The target is PdeM, a ligase-associated DNA damage response endonuclease. The site in question is a group of beta strands and their adjoining loops, where hydrophobic side chains lie among accessible backbone groups and charged residues.

Target sequence: MIERIEIKGQNFSLHPSGVMFWEEKQMLLISDVHLGKISHFRKYGSAVPQNAIAQNFERLSEVVDYFQPSRICFLGDLFHSSLNLEWDLFENWMQDISAQVMLVIGNHDIISELKYEALRIRIFPELIIDDFLLTHHPEEREEHYNICGHLHPGYKLNGVGRQQLKLRCFYKSDVQMILPAFGEFTGNYWIRPNVGDRVYAITKKEVILVY

The binder is a helical miniprotein of 75 residues, which starts as: QDEDEDEDELEARSERIWREHSPAVFAELRRLAEAGDEDGYVRLYGAFMIAVGLQLPERMKARFLERFEAELARQ

This is the structural model for those sequences.
């Protein structure tokens, strides 16, 4: 079940996969995919199942099919490293994508621009669209509401008998929305929200306001 | 925050919420945990804490949550 919210008069859908859809712009926002992290672990002897690589692309395809976006904006950390199998797999995945694809990556050089251009991805240090500032890292700026990633927010709820539920979350304040990491095998930063903040926890099938 | 409200009245409200609502919430949270219903558990937990926050100032919500979490640990 998705959660629908309003920020600065615009409508956003929070999806259990960890993506956010900006309805008025038909833009899918995805943070910290970390393609190549699985191949990195396998190269250094970790026992990671082969189907985990395919699962990331299946998850990407599912959200793209669900929202049918005209634009897809990755908020940093699309690839774990520049040397991985997932680069070629992503190139193949892009062949079926009709949406305009962008990556907000922060500082970059012309070589990176050429590599991403070959994938049909434009890269930007940041994007300002109407009242919103899209960045990789959290960045507060006057006159713009920030949408970002990088932090990998998570939230802990106490379970029965001192067990803890550790959930990825969307972390919203009055000045920024921080998306959870999309990619598997990422650590989380455990949020301690302030007065006025909102935390939308992600369970297997739902996005739930818990703060 | 309603700074004009008497502290004793707020404490009474906090205790009334605890006495009148928490037992049913604990019972249902236990049932949901035993059933393996994570979605239901998170939804009820979040809804109760949000509802408490609408009735109590933030400092009292924090104390209520600490008490609530301590009782969950005893379950």
């Amino acid at each position: 079940m998705i959660e629908r919210i309003e920020i600065k008069g615009q409508n956003f859908s929070l999806h259990p996969s960890g993506v956010m859809f900006w309805e008025e712009k038909q833009m899918l926002l995805i943070s910290d995919v970390h393609l190549g992290k699985i191949s990195h672990f396998r190269k250094y002897g970790s026992a990671v199942p082969q189907n985990a690589i395919a699962q990331n692309f299946e998850r990407l395809s599912e959200v793209v099919d669900y929202f049918q976006p005209s634009r897809i904006c990755f908020l940093g950390d699309l690839f774990h490293s520049s040397l991985n199998l997932e680069w070629d797999l992503f190139e193949n995945w892009m062949q079926d994508i009709s949406a305009q694809v962008m990556l907000v990556i922060g500082n970059h050089d012309i070589i990176s621009e050429l590599k991403y251009e070959a994938l049909r991805i434009r890269i930007f240090p940041e994007l300002i669209i109407d009242d919103f500032l899209l960045t990789h890292h959290p960045e507060e700026r006057e006159e713009h509401y920030n949408i970002c990633g990088h932090l990998h927010p998570g939230y802990k709820l106490n379970g029965v008998g001192r067990q803890q539920l550790k959930l990825r979350c969307f972390y919203k304040s009055d000045v920024q929305m921080i998306l959870p990491a999309f990619g598997e095998f990422t650590g989380n930063y455990w949020i301690r929200p302030n007065v006025g903040d909102r935390v939308y926890a992600i369970t297997k099938k739902e996005v739930i306001l818990v703060y | 925050q309603d700074e004009d409200e008497d502290e004793d009245e707020l404490e009474a409200r906090s205790e009334r919420i605890w006495r009148e609502h928490s037992p049913a919430v604990f019972a249902e949270l236990r049932r949901l945990a035993e059933a393996g219903d994570e979605d239901g558990y998170v939804r009820l937990y979040g809804a109760f804490m949000i509802a408490v926050g609408l009735q109590l100032p933030e400092r009292m919500k924090a104390r209520f949550l600490e008490r609530f979490e301590a009782e969950l640990a005893r379950q």

All structures and outcomes here are computed rather than measured, so every statement about binding is a prediction.

At the start, the binder meets the target with its second and third helices. Its Val42 rests against the target's Leu157, Leu167, Thr203 and Ile208, and its Asp39 hydrogen bonds to Thr203. Each step makes one mutation in the working design, meaning the best design so far, and is judged against it.

The first step is Ala73Gln, near the end of helix 3, where the alanine lies against the target's Arg162. The predicted effect is strongly unfavorable for binding. The variant has no reliably modeled position on the target, so any reason is tentative, but there may be too little room beside this loop for a longer side chain. Alanine stays.

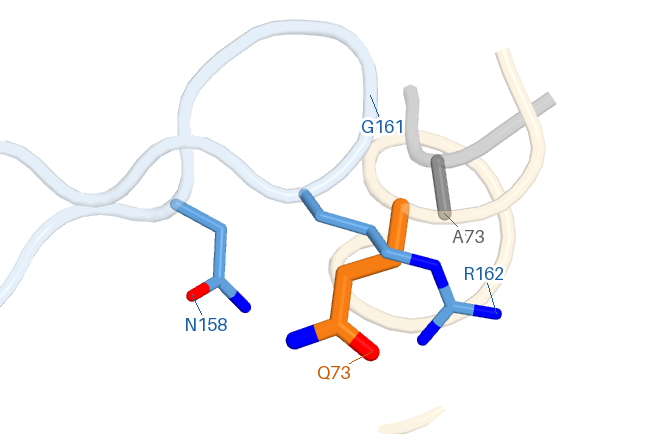
Ala73Gln near the target's Asn158, Gly161 and Arg162, with the old side chain gray, the new one orange and target residues blue. These views use one predicted model apiece and draw its polar contacts as dashes; the text goes by what most predictions agree on, which may be fewer bonds.

Tyr45Glu replaces a helix 2 ring that contacts the target's Leu157. The mutant's predicted binding is diminished, and its placement is uncertain. A carboxylate is costly to strip of water and offers a leucine little nonpolar surface, which probably makes it a poor substitute. The tyrosine is kept.

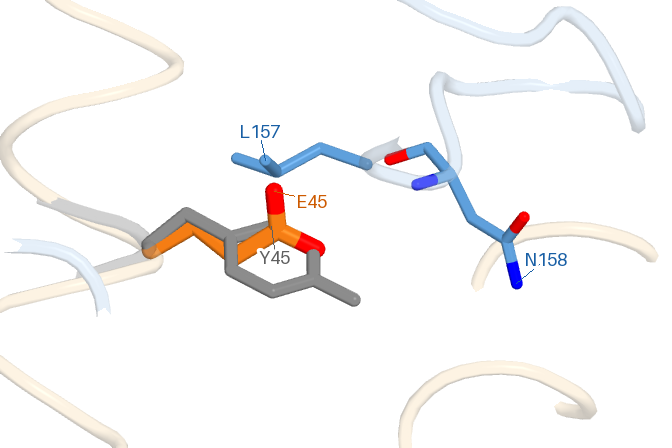
Tyr45Glu, laid onto the earlier design's pose, with the target's Leu157 and Asn158.

Leu72Glu alters a helix 3 residue that leans on the target's Asn158 and shares a backbone-to-backbone hydrogen bond with Gly161. With this mutation, the binder is expected to bind less avidly, and no dependable complex emerges. Glutamate has the same backbone groups, so the likelier problem is the exchange of leucine's packing surface for a charge. The mutation is dropped.

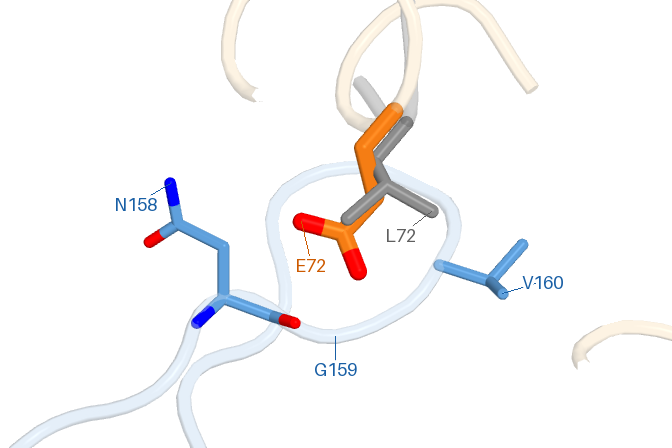
Leu72Glu, laid onto the earlier design's pose, with the target's Asn158, Gly159 and Val160.

Glu38Lys reverses a charge on helix 2, where the glutamate only grazes the target's Leu165, Leu167, Thr203 and Lys204. Against the working design, the variant is predicted to be far worse, and it cannot be placed with confidence. Repulsion from Lys204 is one possible cause, since charges interact even without close packing. Glutamate remains.

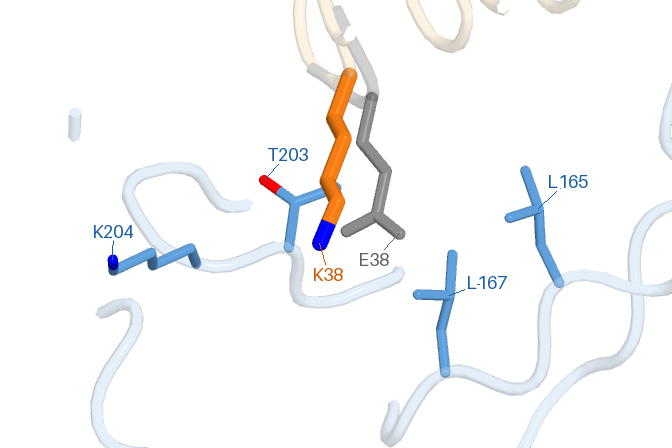
Glu38Lys, laid onto the earlier design's pose, with the target's Leu165, Leu167, Thr203 and Lys204.

Arg43Met changes the helix 2 residue that forms a salt bridge with the target's Glu206. Following this mutation, modeled binding is reduced and the bound arrangement becomes unclear. Methionine is long and flexible but uncharged, so it would presumably leave Glu206 unpaired near the binder's negative Asp39. Arginine is retained.

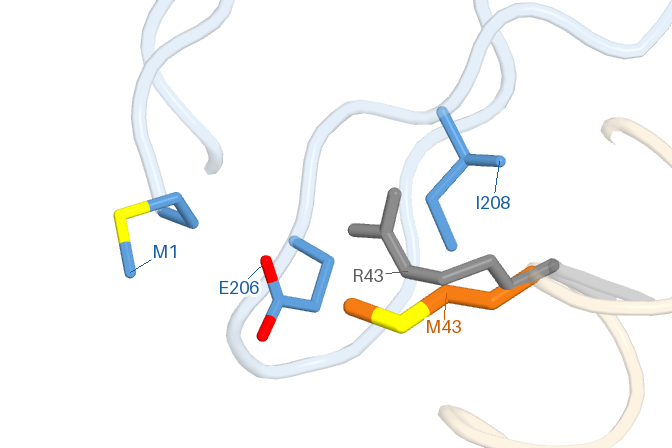
Arg43Met with the target's Met1, Glu206 and Ile208.

Tyr41Trp enlarges a helix 2 ring that touches the target's Gly159, Val160 and Leu165 and hydrogen bonds to the backbone of Asn158. The computed effect is unfavorable for binding. There is no trustworthy complex to inspect, but the bulkier indole may fit poorly against this stretch of the target. The working design is still the starting sequence.

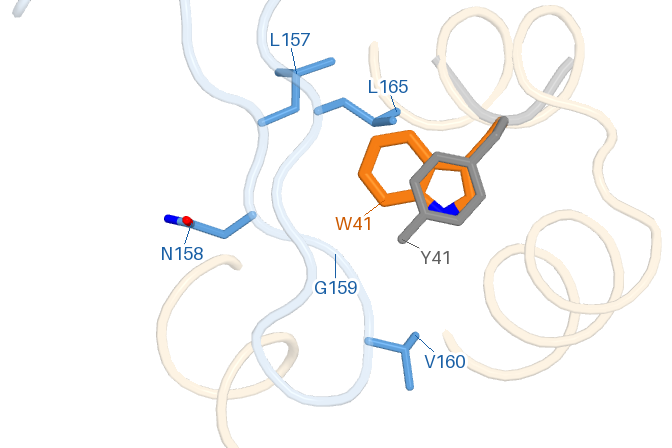
Tyr41Trp with the target's Leu157, Asn158, Gly159, Val160 and Leu165.

Ile50Gln puts an amide on helix 2 where isoleucine sits against the target's Leu209. The mutant's predicted binding is enhanced. Glutamine still touches Leu209 and also hydrogen bonds to its backbone, while elsewhere the binder's Glu58 gains a salt bridge with the target's Arg198. The benefit plausibly comes from adding polar pairings without giving up the packing. Gln50 enters the working design.

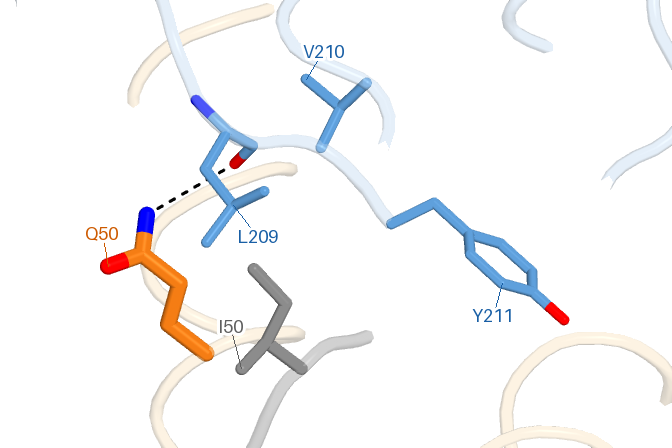
Ile50Gln with the target's Leu209, Val210 and Tyr211.

Lys61Glu reverses a positive charge on helix 3 that lies close to the target's Arg198, also positive. With this mutation, the binder is predicted to bind far less avidly. The glutamate scarcely reaches Arg198, and the binder's Gln50 loses its hydrogen bond, although its Tyr41 gains packing on the target's Val160 and a bond to that residue's backbone. The reversal seems to shift the interface without yielding a salt bridge. Lysine stays.

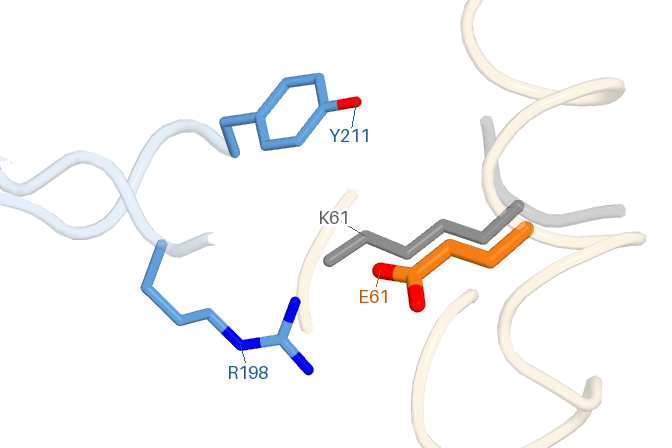
Lys61Glu with the target's Arg198 and Tyr211.

Tyr45Met substitutes a flexible, nonpolar chain for the ring, which now contacts both Leu157 and Val210 of the target. Compared with the working design, the prediction is worse. Methionine keeps Leu157 but loses Val210, and a new hydrogen bond from the binder's Tyr41 to the target's Val160 backbone does not make up the difference. The ring's breadth appears to matter as well as its hydrophobicity, and it is kept.

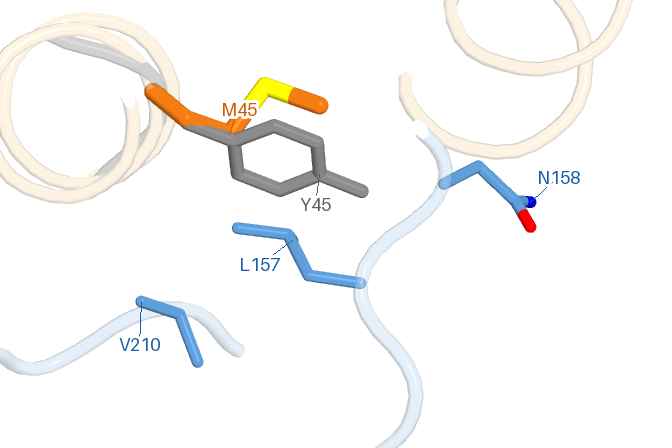
Tyr45Met with the target's Leu157, Asn158 and Val210.

Glu38Met removes the charge from a side chain that now rests on the target's Leu165. Following this mutation, predicted binding is essentially unaltered, and methionine makes the same contact. Read alongside Glu38Lys, this suggests that the position can do without a negative charge but tolerates a positive one poorly. The working design keeps glutamate.

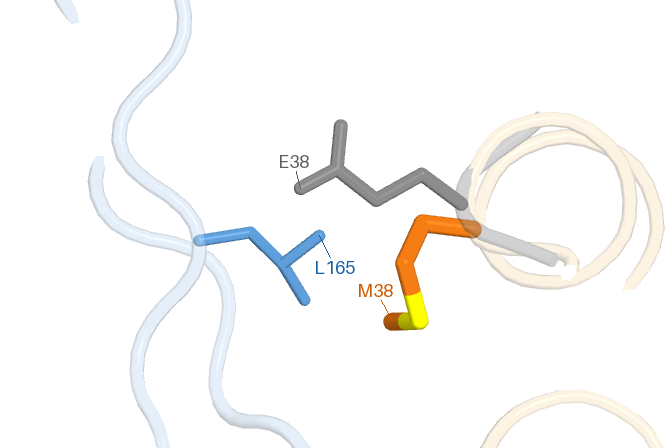
Glu38Met with the target's Leu165.

Glu69Gln turns an acid into an amide on helix 3, where the glutamate lies against the target's Asn158. The modeled effect is favorable for binding. Glutamine holds that contact and hydrogen bonds to both the backbone and side chain of Asn158, while its own backbone also bonds to the asparagine. The likely reason is that an amide can donate as well as accept hydrogen bonds, whereas a carboxylate only accepts. Gln69 is carried forward with Gln50.

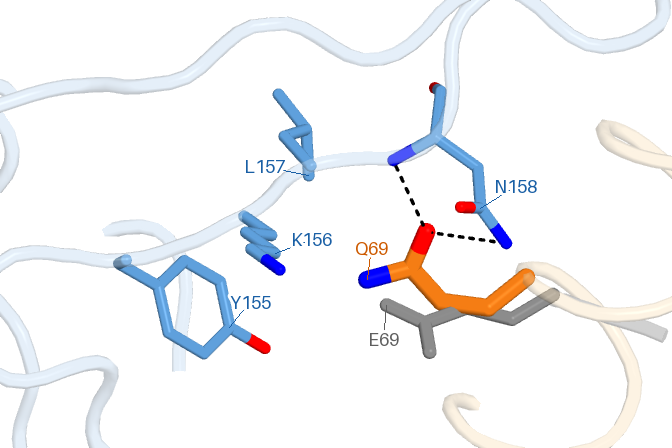
Glu69Gln with the target's Tyr155, Lys156, Leu157 and Asn158.

The next step applies Tyr45Met to this updated design, in which the tyrosine still spans the target's Leu157 and Val210. The mutant's predicted binding is greatly diminished, and it has no reliable placement. This supports a preference for the ring, though the contacts do not explain why the penalty is larger here. Tyrosine remains.

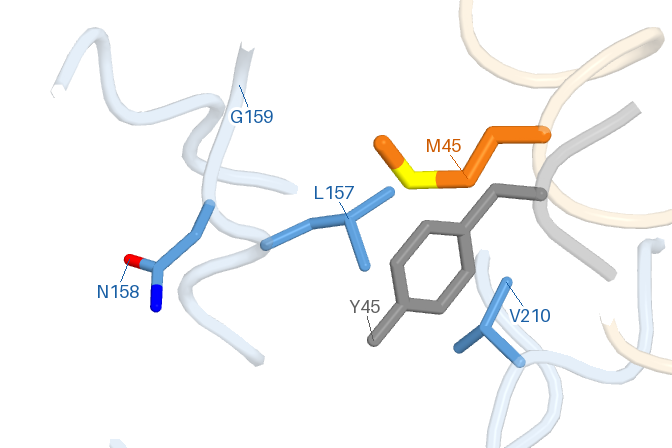
Tyr45Met with the target's Leu157, Asn158, Gly159 and Val210.

Tyr41Glu exchanges a ring for an acid where the tyrosine touches the target's Leu157, Gly159 and Leu165 and bonds to the Asn158 backbone. With this mutation, the binder is expected to bind much as before. Glutamate retains only the Leu165 contact, and the binder's Asp39 now touches the target's Thr203 without a hydrogen bond. Why these losses cost so little is unclear, but Tyr41 may contribute less than its contacts imply. The mutation is not adopted.

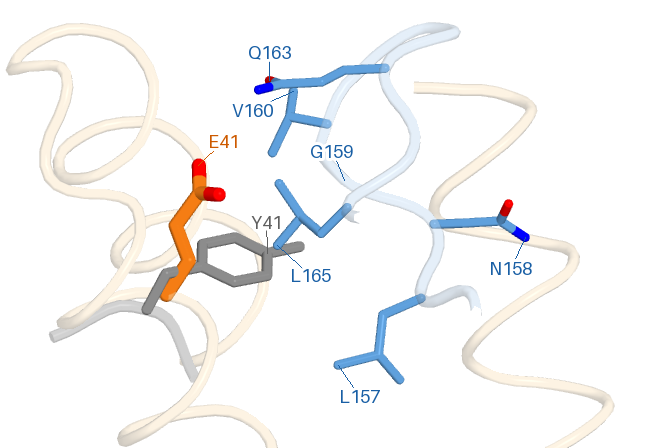
Tyr41Glu with the target's Leu157, Asn158, Gly159, Val160, Gln163 and Leu165.

Leu65Gln places a polar group on helix 3 where leucine meets the target's Tyr211. Against the working design, the variant is predicted to be better. Glutamine preserves that contact and adds hydrogen bonds to the target's Tyr155 and the backbone of Val210. The binder's Lys61 also no longer sits close to the target's Arg198, so both new bonds and eased repulsion may contribute. Gln65 joins Gln50 and Gln69.

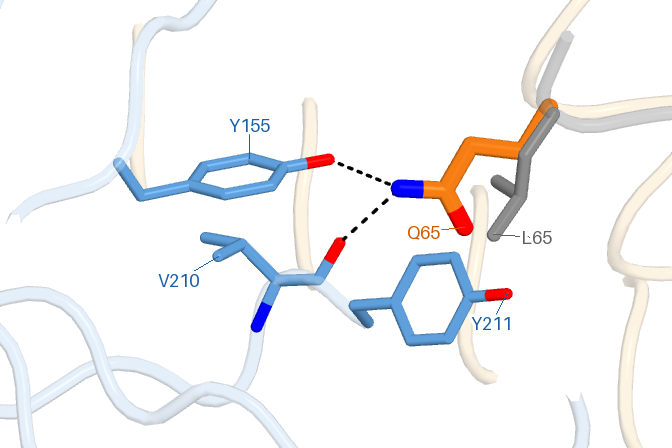
Leu65Gln with the target's Tyr155, Val210 and Tyr211.

Tyr41Phe removes just the hydroxyl from the tyrosine, which bonds to the target's Asn158 backbone and lies against Leu157, Gly159 and Leu165. Following this mutation, computed binding is about the same. Phenylalanine keeps the packing and loses the hydrogen bond, which therefore seems dispensable, as Tyr41Glu also suggests. The working design is unchanged.

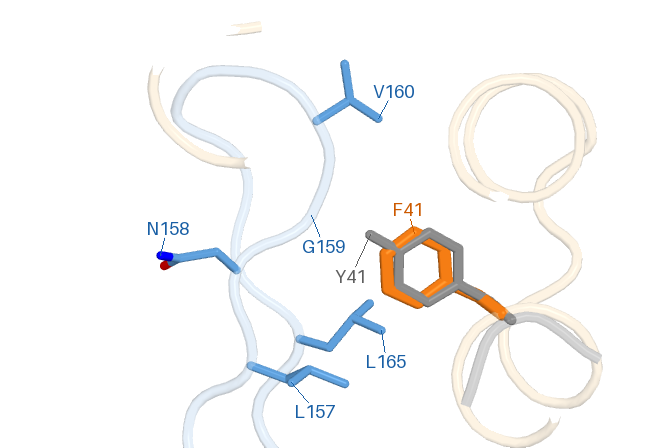
Tyr41Phe with the target's Leu157, Asn158, Gly159, Val160 and Leu165.

Arg43Met is now made with the three glutamines in place and the arginine still paired with the target's Glu206. The predicted effect is strongly unfavorable for binding, with no convincing bound arrangement. The hydrogen bonds added elsewhere apparently cannot stand in for this salt bridge, and arginine stays.

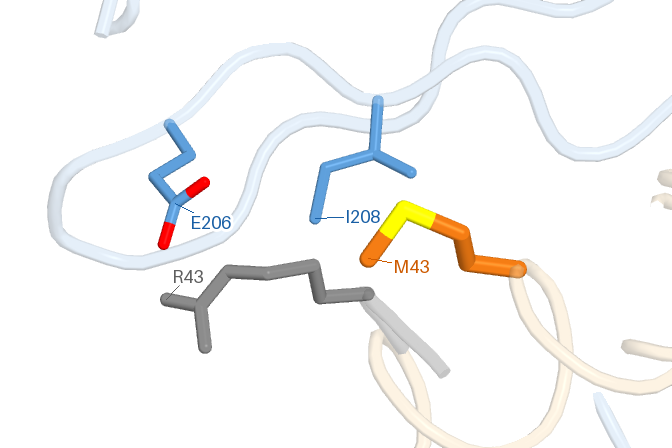
Arg43Met, laid onto the earlier design's pose, with the target's Glu206 and Ile208.

Lys61Arg swaps one positive side chain for another at a position that now just brushes the target's Tyr211. The mutant's modeled binding is sharply diminished, and its position on the target is uncertain. So light a contact does not explain the result. Since glutamate also fares badly here, charge alone is unlikely to be the cause. Lysine is retained.

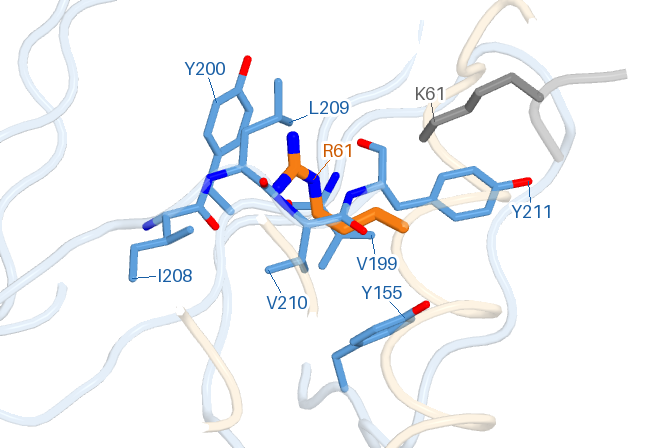
Lys61Arg, laid onto the earlier design's pose, with target residues including Tyr155, Tyr200, Val210 and Tyr211.

Leu29Ile moves a side-chain branch in helix 1, where the leucine makes only glancing contact with the target's Val160. With this mutation, the binder is predicted to bind much less avidly, and no dependable complex is found. The interface offers little explanation. Isoleucine branches next to the backbone and might disturb the helix or its packing within the binder. Leucine is kept.

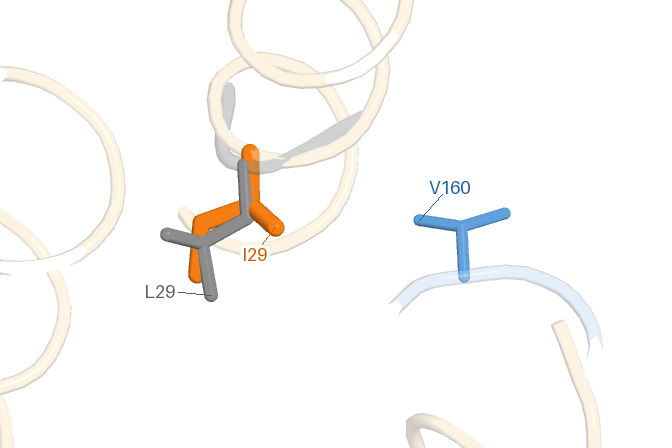
Leu29Ile with the target's Val160.

The best design overall carries Ile50Gln, Leu65Gln and Glu69Gln. It is predicted to bind far better than the start, and its interface is modeled with confidence.

Its sequence is: QDEDEDEDELEARSERIWREHSPAVFAELRRLAEAGDEDGYVRLYGAFMQAVGLQLPERMKARFQERFQAELARQ

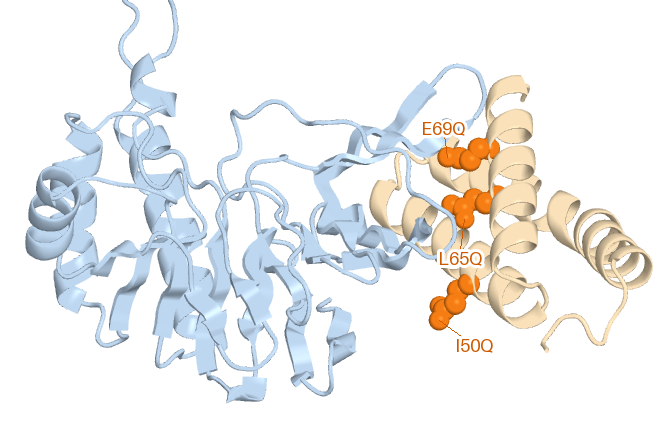
The whole final complex, with the target pale blue, the binder pale orange and the side chains that differ from the start as orange spheres.

On the binder's helix 2, the predictions favor a hydrophobic center with polar support. Val42 and Tyr45 cover the target's Leu157, Leu167, Ile208 and Val210, and position 45 prefers its aromatic ring to methionine or glutamate. Position 43 is best left positive, to pair with the target's Glu206. The binder's Asp39 bonds to the target's Thr203 and Lys204 backbone, and its Glu58, on helix 3, pairs with the target's Arg198, although these two positions, like Val42, are untested by mutation.

Along the target's strands, the predictions favor amides that keep their packing while hydrogen bonding to backbone. The binder's Gln65 does this at the target's Val210 and Tyr211, also bonding to Tyr155, and its Gln69 does so at Asn158. Glutamine is favored at binder position 50 too, though its contact with the target's Leu209 is not evident in the final model.

Binder position 41 accepts phenylalanine or glutamate, and position 38 accepts methionine, all without predicted gain. The predictions argue against tryptophan at 41, lysine at 38, glutamate at 72 and glutamine at 73. They also favor keeping the binder's Lys61 and Leu29, where even conservative mutations carry a large predicted cost despite little contact with the target.